Q: How does a small helical binder grip a patch of prolines and leucines, flanked by arginines, whose best hydrogen-bonding groups may be backbone? The target is a RimI-like ribosomal protein S18 acetylase from Actinomycetes.

Target sequence: MADPGAPGHNGSGHEAVERERGMDVRIRPMRDEDAPDLVRVSLAADTMFADAGVELPPDDPRTLLAHAERVLVAAGTDGRPCGLAATVTVDGLPHLEQIAVDPDHGRRGVGSALLAAVCAEAAARGHERLTLTTFRDLPWNGPWYLARGFAPLPRALWGPELARLWESEAPIRVRPRLVMARRTR

Starting binder: MTVKEMYNLVQDFLEAVKNLEFLEEGKEKVFEEFKEAMAKATPEELPDFQLLYDFFAGQMEKLRKEFRAAQ

Here is the predicted structure of the unmutated complex.
């Protein structure tokens, strides 16, 4: 099962990291030739969960890429993908299935740039909100999204597709998870 | 107040905070709304109100710490 809440990682010398955003990357739509690199990026980003002691069912990133309605790519100066953001539609709203950033490019700005682009595109298409599901307590999940304008979405506001999605995610609720939403603008 | 109305109240308050409007007076009113809503909540509603309350309280504590750090 794809983990929708896997944003960027810092590089190896993390404590004094500059808050550079979007440096040396461009956000663009996925092209077919990106797929091998995006599979690599998704798998590399997943290692963070195992390193934190979170055991997840096996997952194939190609399933996510085939299912996603929109994939944005963060490409480095060599043009190769170092990050992705994949979205689908749930209850008529954009739903962020995954943000993944290659740990070797784990500067904090790449994940934020991807999220900003997802929000900007959603707003341009007339969507007022964006939803996701994520782990509540992992630093690169719930707290990361809280810092970027997301809030917990109470169950009373879930539409039927979001409720079914939540139910389908039972196998990955090995730690507390949340449904979250933010305004696109 | 319904869960949806409370969710919207919290979002509107946080948006107002971004614009530096109505921080202290509005904060007290939002906490009073939580107190009243949670006292009347059905068993089905209470977890939703608790989720929103914990979020709002956390955001207010974060702002308080940021204000003290700026002193």
């Amino acid at each position: 099962m794809a983990d929708p809440g896997a944003p960027g990682h810092n590089g190896s010398g993390h404590e004094a990291v500059e808050r550079e955003r979007g440096m040396d990357v461009r956000i663009r739509p996925m092209r077919d030739e990106d797929a091998p690199d995006l599979v690599r990026v998704s798998l590399a980003a997943d290692t963070m969960f195992a390193d934190a002691g979170v055991e997840l069912p096996p997952d194939d990133p190609r399933t996510l890429l085939a299912h996603a309605e929109r994939v944005l790519v963060a490409a480095g100066t060599d043009g190769r993908p170092c990050g992705l953001a994949a979205t689908v539609t749930v209850d008529g709203l954009p739903h962020l299935e995954q943000i993944a950033v290659d740990p070797d490019h784990g500067r904090r700005g790449v994940g934020s740039a991807l999220l900003a682009a997802v929000c900007a595109e959603a707003a341009a298409r007339g969507h007022e909100r964006l939803t996701l599901t994520t782990f509540r307590d992992l630093p690169w999940n719930g707290p990361w999204y809280l810092a970027r304008g997301f809030a917990p979405l109470p169950r009373a506001l879930w539409g039927p597709e979001l409720a079914r999605l939540w139910e389908s995610e039972a196998p990955i609720r090995v730690r507390p998870r949340l449904v979250m939403a933010r305004r696109t603008r | 107040m319904t869960v949806k109305e409370m969710y919207n109240l919290v979002q509107d308050f946080l948006e107002a905070v971004k614009n530096l409007e109505f921080l202290e007076e509005g904060k007290e009113k939002v906490f009073e709304e939580f107190k009243e809503a949670m006292a009347k909540a059905t068993p089905e509603e209470l977890p939703d109100f608790q989720l929103l309350y914990d979020f709002f309280a956390g955001q207010m504590e974060k702002l308080r710490k940021e204000f003290r750090a700026a002193q």

A: It has to cover greasy surface while satisfying the polar groups nearby. All structures and effects on binding here are computed estimates, not measurements. Initially, binder helices 1 and 3 meet the target mainly along A151 to L157. Each round is compared with the incumbent, the best design so far.

Q: Suppose the binder gets D48->W. What happens to binding?

A: Predicted binding drops sharply. In helix 3, D48 rests against target P154 and R155 and hydrogen-bonds to the backbone of R155 and A156. Bulky tryptophan presumably cannot reproduce that, and the variant has no reliable placement.

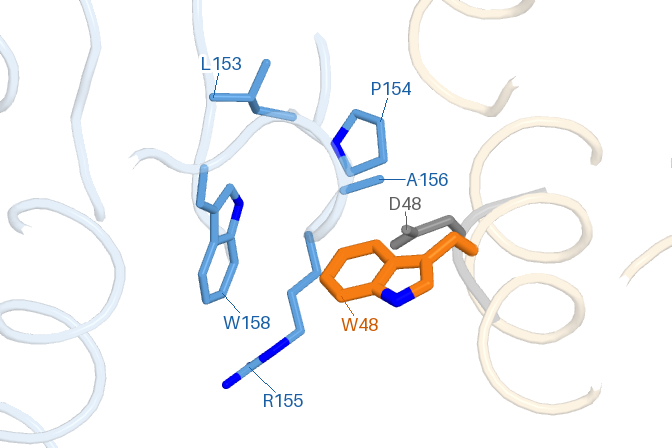
D48->W, overlaid on the earlier pose near target P154, R155 and A156, with the old side chain gray, the new orange and target residues blue. These views use one predicted model apiece and draw its polar contacts as dashes; some don't hold up in repeat predictions, and the text doesn't count them.

Q: How would you classify L51->F with L52->F?

A: As strongly affinity-reducing, in the prediction. These helix 3 leucines cover target P152 and P154, respectively. With two phenylalanines, no convincing complex emerges, perhaps because the rings crowd the prolines.

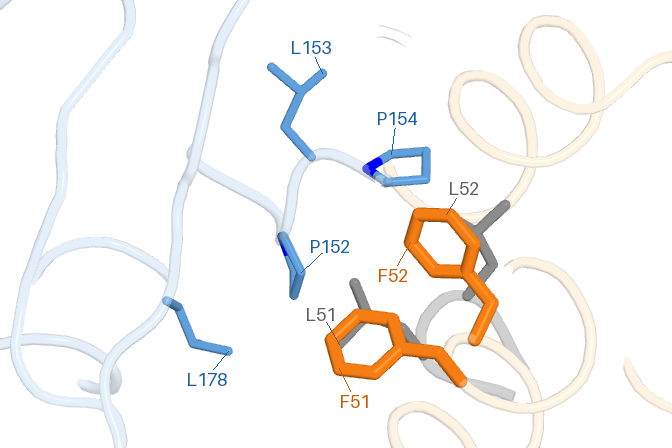
L51->F and L52->F near target P152 and P154.

Q: Does Q11->L with F31->Y leave binding intact?

A: Yes, and it is predicted to improve it. In helix 1, Q11 only grazes target A151 and R183, whereas leucine lies against R183, plausibly along its hydrocarbon stem. Position 31, in helix 2, has no lasting target contact either way. Neither replacement is isolated, and both enter the incumbent.

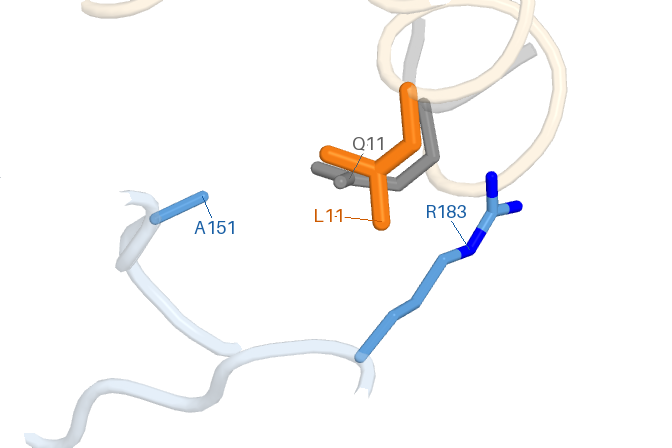
Q11->L beside target A151 and R183.

Q: What happens with Y7->V?

A: Modelled binding falls steeply. From helix 1, Y7 spans target L153, P154 and L157. Valine misses L153, and binder L11 loses R183 too. The short side chain probably leaves this hydrophobic patch underfilled.

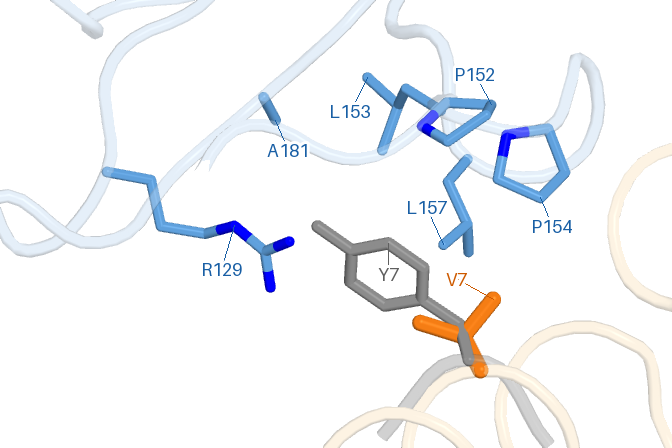
Y7->V near target L153, P154 and L157.

Q: Is K4->D enhancing, reducing or neutral?

A: About neutral for predicted affinity, so K4 stays. Both side chains touch target L157 from helix 1, suggesting that this contact needs no particular charge.

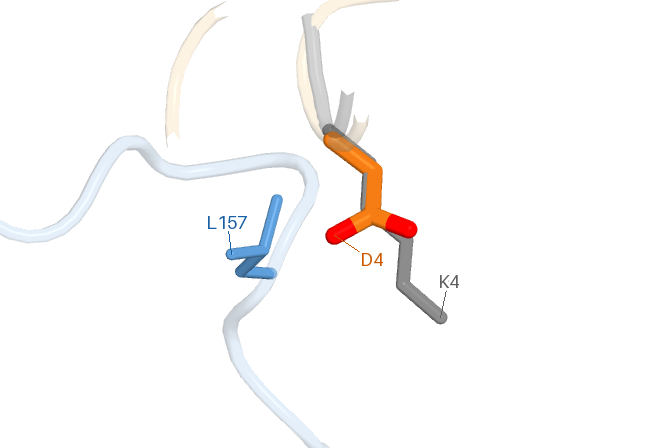
K4->D beside target L157.

Q: Does binding survive V3->T with K4->R?

A: It is predicted to suffer. Threonine keeps valine's contacts with target P154 and A156 and adds L157. Arginine still touches L157 but brings its positive charge close to target R129. Repulsion could be responsible, as could a hydroxyl on a greasy surface; the pair leaves that open.

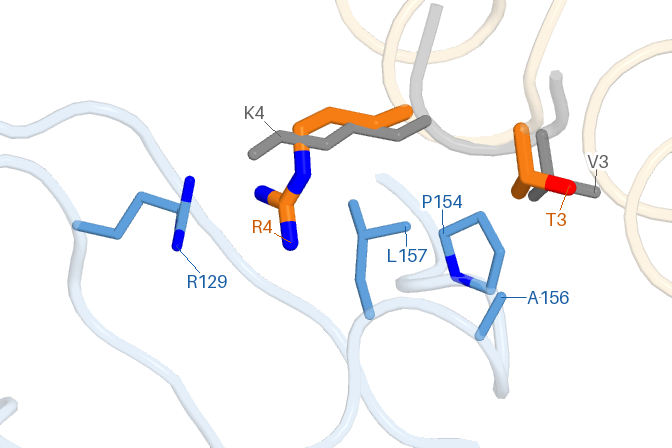
V3->T and K4->R near target R129, P154, A156 and L157.

Q: What does D48->A do?

A: Computed binding decreases greatly. Alanine keeps target P154 but loses R155 and both backbone hydrogen bonds. Helix 1 contacts also shift: Y7 gains target A151 and V3 trades A156 for L157, while K4 and L11 lose their partners. Since small and large replacements both fare badly, the carboxylate looks important, probably accepting hydrogen bonds from backbone NH groups where a target helix begins.

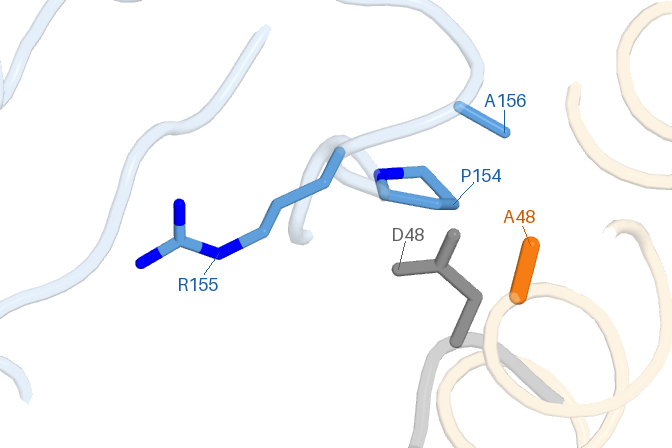
D48->A beside target P154, R155 and A156.

Q: How does L52->F classify on its own?

A: As strongly affinity-reducing, by prediction. Leucine touches only target P154, while phenylalanine also reaches A151 and P152. The added contacts don't explain the loss; the ring may simply fit less well.

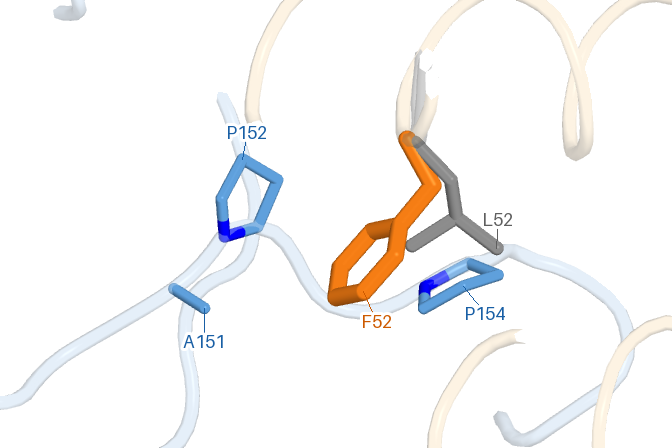
L52->F against target A151, P152 and P154.

Q: Does N8->D with F55->M preserve binding?

A: No, modelled binding is impaired. In helix 1, N8's hydrogen bond to target R183 becomes a salt bridge. In helix 3, F55 covers target L146, A151 and P152, but methionine retains only P152. Lost hydrophobic coverage is a plausible cause, though neither replacement is tested alone.

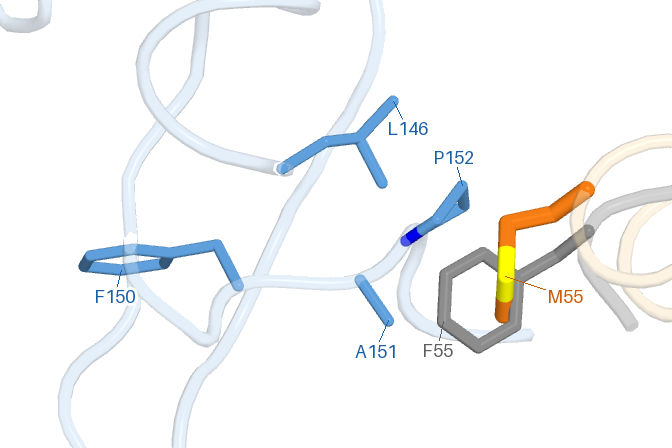
F55->M near target L146, A151 and P152.

Q: What happens if Y7->H accompanies F55->M?

A: Binding is expected to weaken considerably. Histidine keeps tyrosine's partners and hydrogen-bonds to the target P152 backbone, and methionine here keeps phenylalanine's partners. Binder D48 stops resting on target R155, amid other gains and losses. These contacts offer no clear explanation, though both new side chains present less hydrophobic surface.

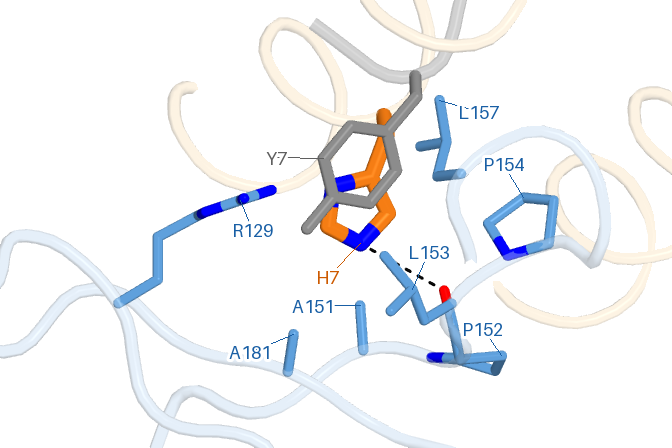
Y7->H near target P152, L153, P154 and L157.

Q: Which class does Y7->W fall into?

A: Affinity-reducing, as predicted. Tryptophan retains target L153, P154 and L157, adds A181 and R183, and hydrogen-bonds to the P152 backbone. Extra contact evidently isn't enough. Taken with valine, this suggests that tyrosine's size and shape suit the spot.

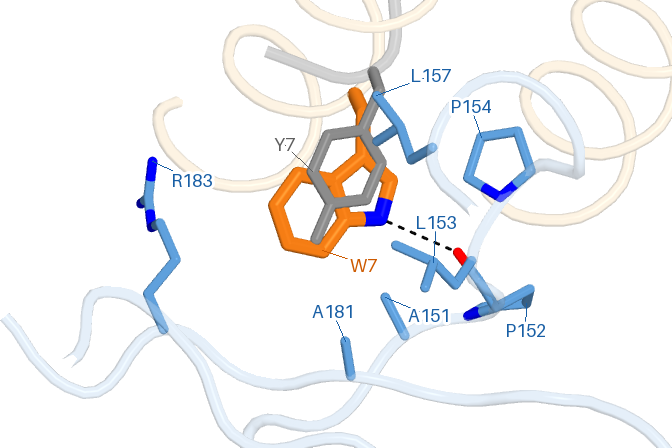
Y7->W among target P152, L153, P154, L157, A181 and R183.

Q: Does Y7->M with L52->D leave binding intact?

A: No, predicted binding is badly impaired, with no trustworthy pose. Both original residues touch target P154. Losing the ring and placing a charge against proline could each disrupt that nonpolar contact.

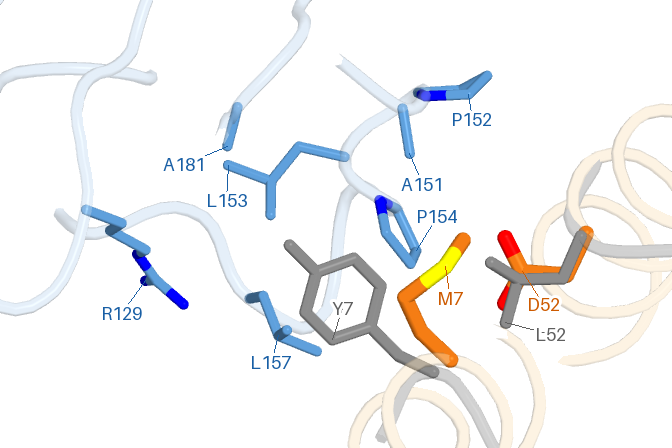
Y7->M and L52->D, overlaid on the earlier pose near target L153, P154 and L157.

Q: What follows from G26->N?

A: Predicted binding increases, and N26 joins the incumbent. Neither residue at this helix 2 position makes steady target contact, but binder E15 now leans on target R183 and forms a salt bridge with it. The effect seems indirect, perhaps through the binder's fold.

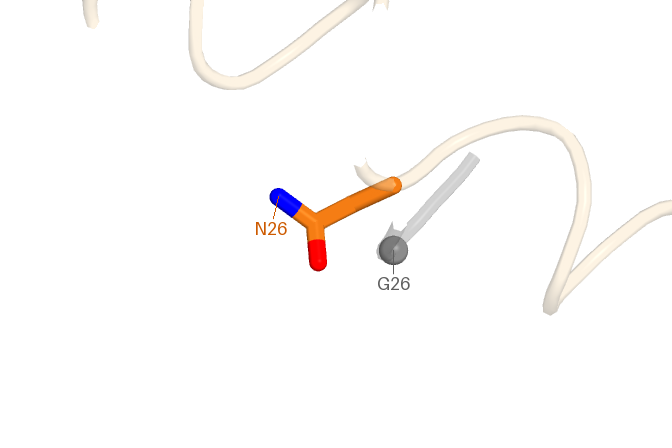
G26->N, with no target residue close enough to draw.

Q: How would you class D12->Y?

A: As roughly neutral in the prediction, so D12 remains. Its salt bridge from helix 1 to target R183 disappears, and tyrosine finds no steady partner. Binder N8 and L11 also lose R183, and E15 keeps only its salt bridge there. These contacts appear individually dispensable or of modest value.

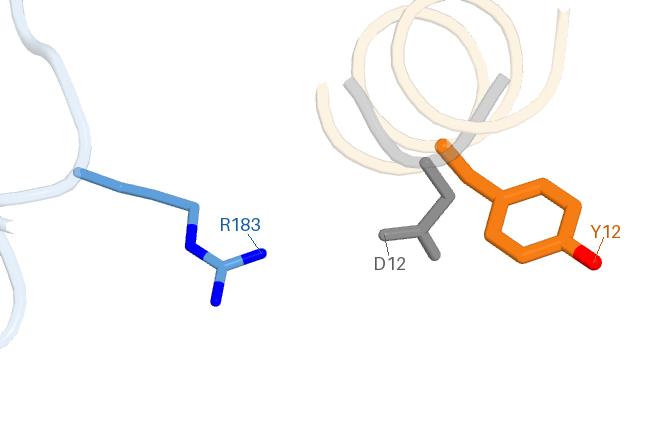
D12->Y near target R183.

Q: Does binding hold with K4->N and E15->S?

A: Yes, predicted binding is essentially untouched, and the incumbent stands. Asparagine touches target L157 as lysine does. Serine gives up E15's packing and salt bridge with target R183, where binder D12 may suffice.

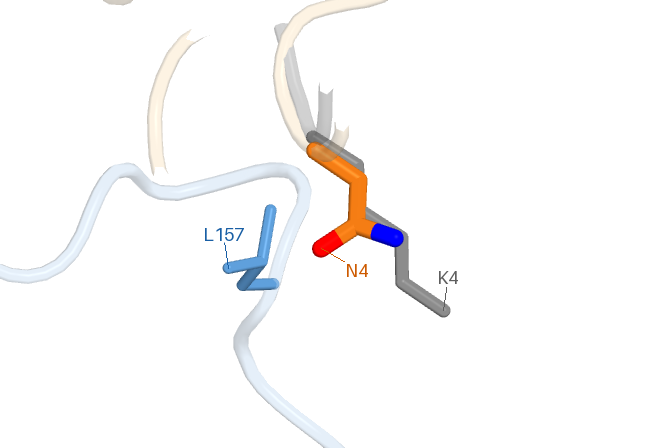
K4->N beside target L157.

Q: Which design is best overall?

A: The one carrying Q11->L, G26->N and F31->Y. It is predicted to bind far better than the start, with a confidently modelled interface.

Final binder: MTVKEMYNLVLDFLEAVKNLEFLEENKEKVYEEFKEAMAKATPEELPDFQLLYDFFAGQMEKLRKEFRAAQ

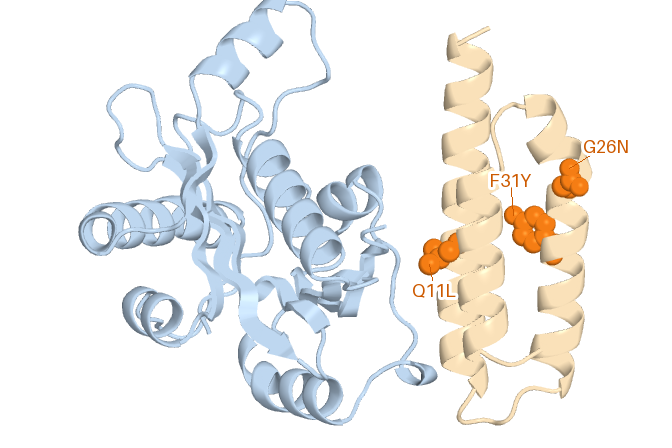
The whole final complex, with the target pale blue, the binder pale orange and side chains that differ from the start as orange spheres.

Q: What does this target want from a binder?

A: The predictions favor aspartate at binder position 48 for the target's R155 and A156 backbone, tyrosine at 7 across L153, P154 and L157, and leucine at 52 on P154. With less direct evidence, they support keeping binder V3, L51 and F55 as hydrophobic cover, and L11 against target R183, together with Y31. Binder N26 helps from outside the interface.

Binder positions 4, 12 and 15 look more tolerant, although one acid near target R183 always remains in these variants, and arginine at 4 is suspect near target R129. The predictions disfavor losing the carboxylate at 48, shrinking or enlarging 7, and putting phenylalanine at 52, even where a replacement adds contacts.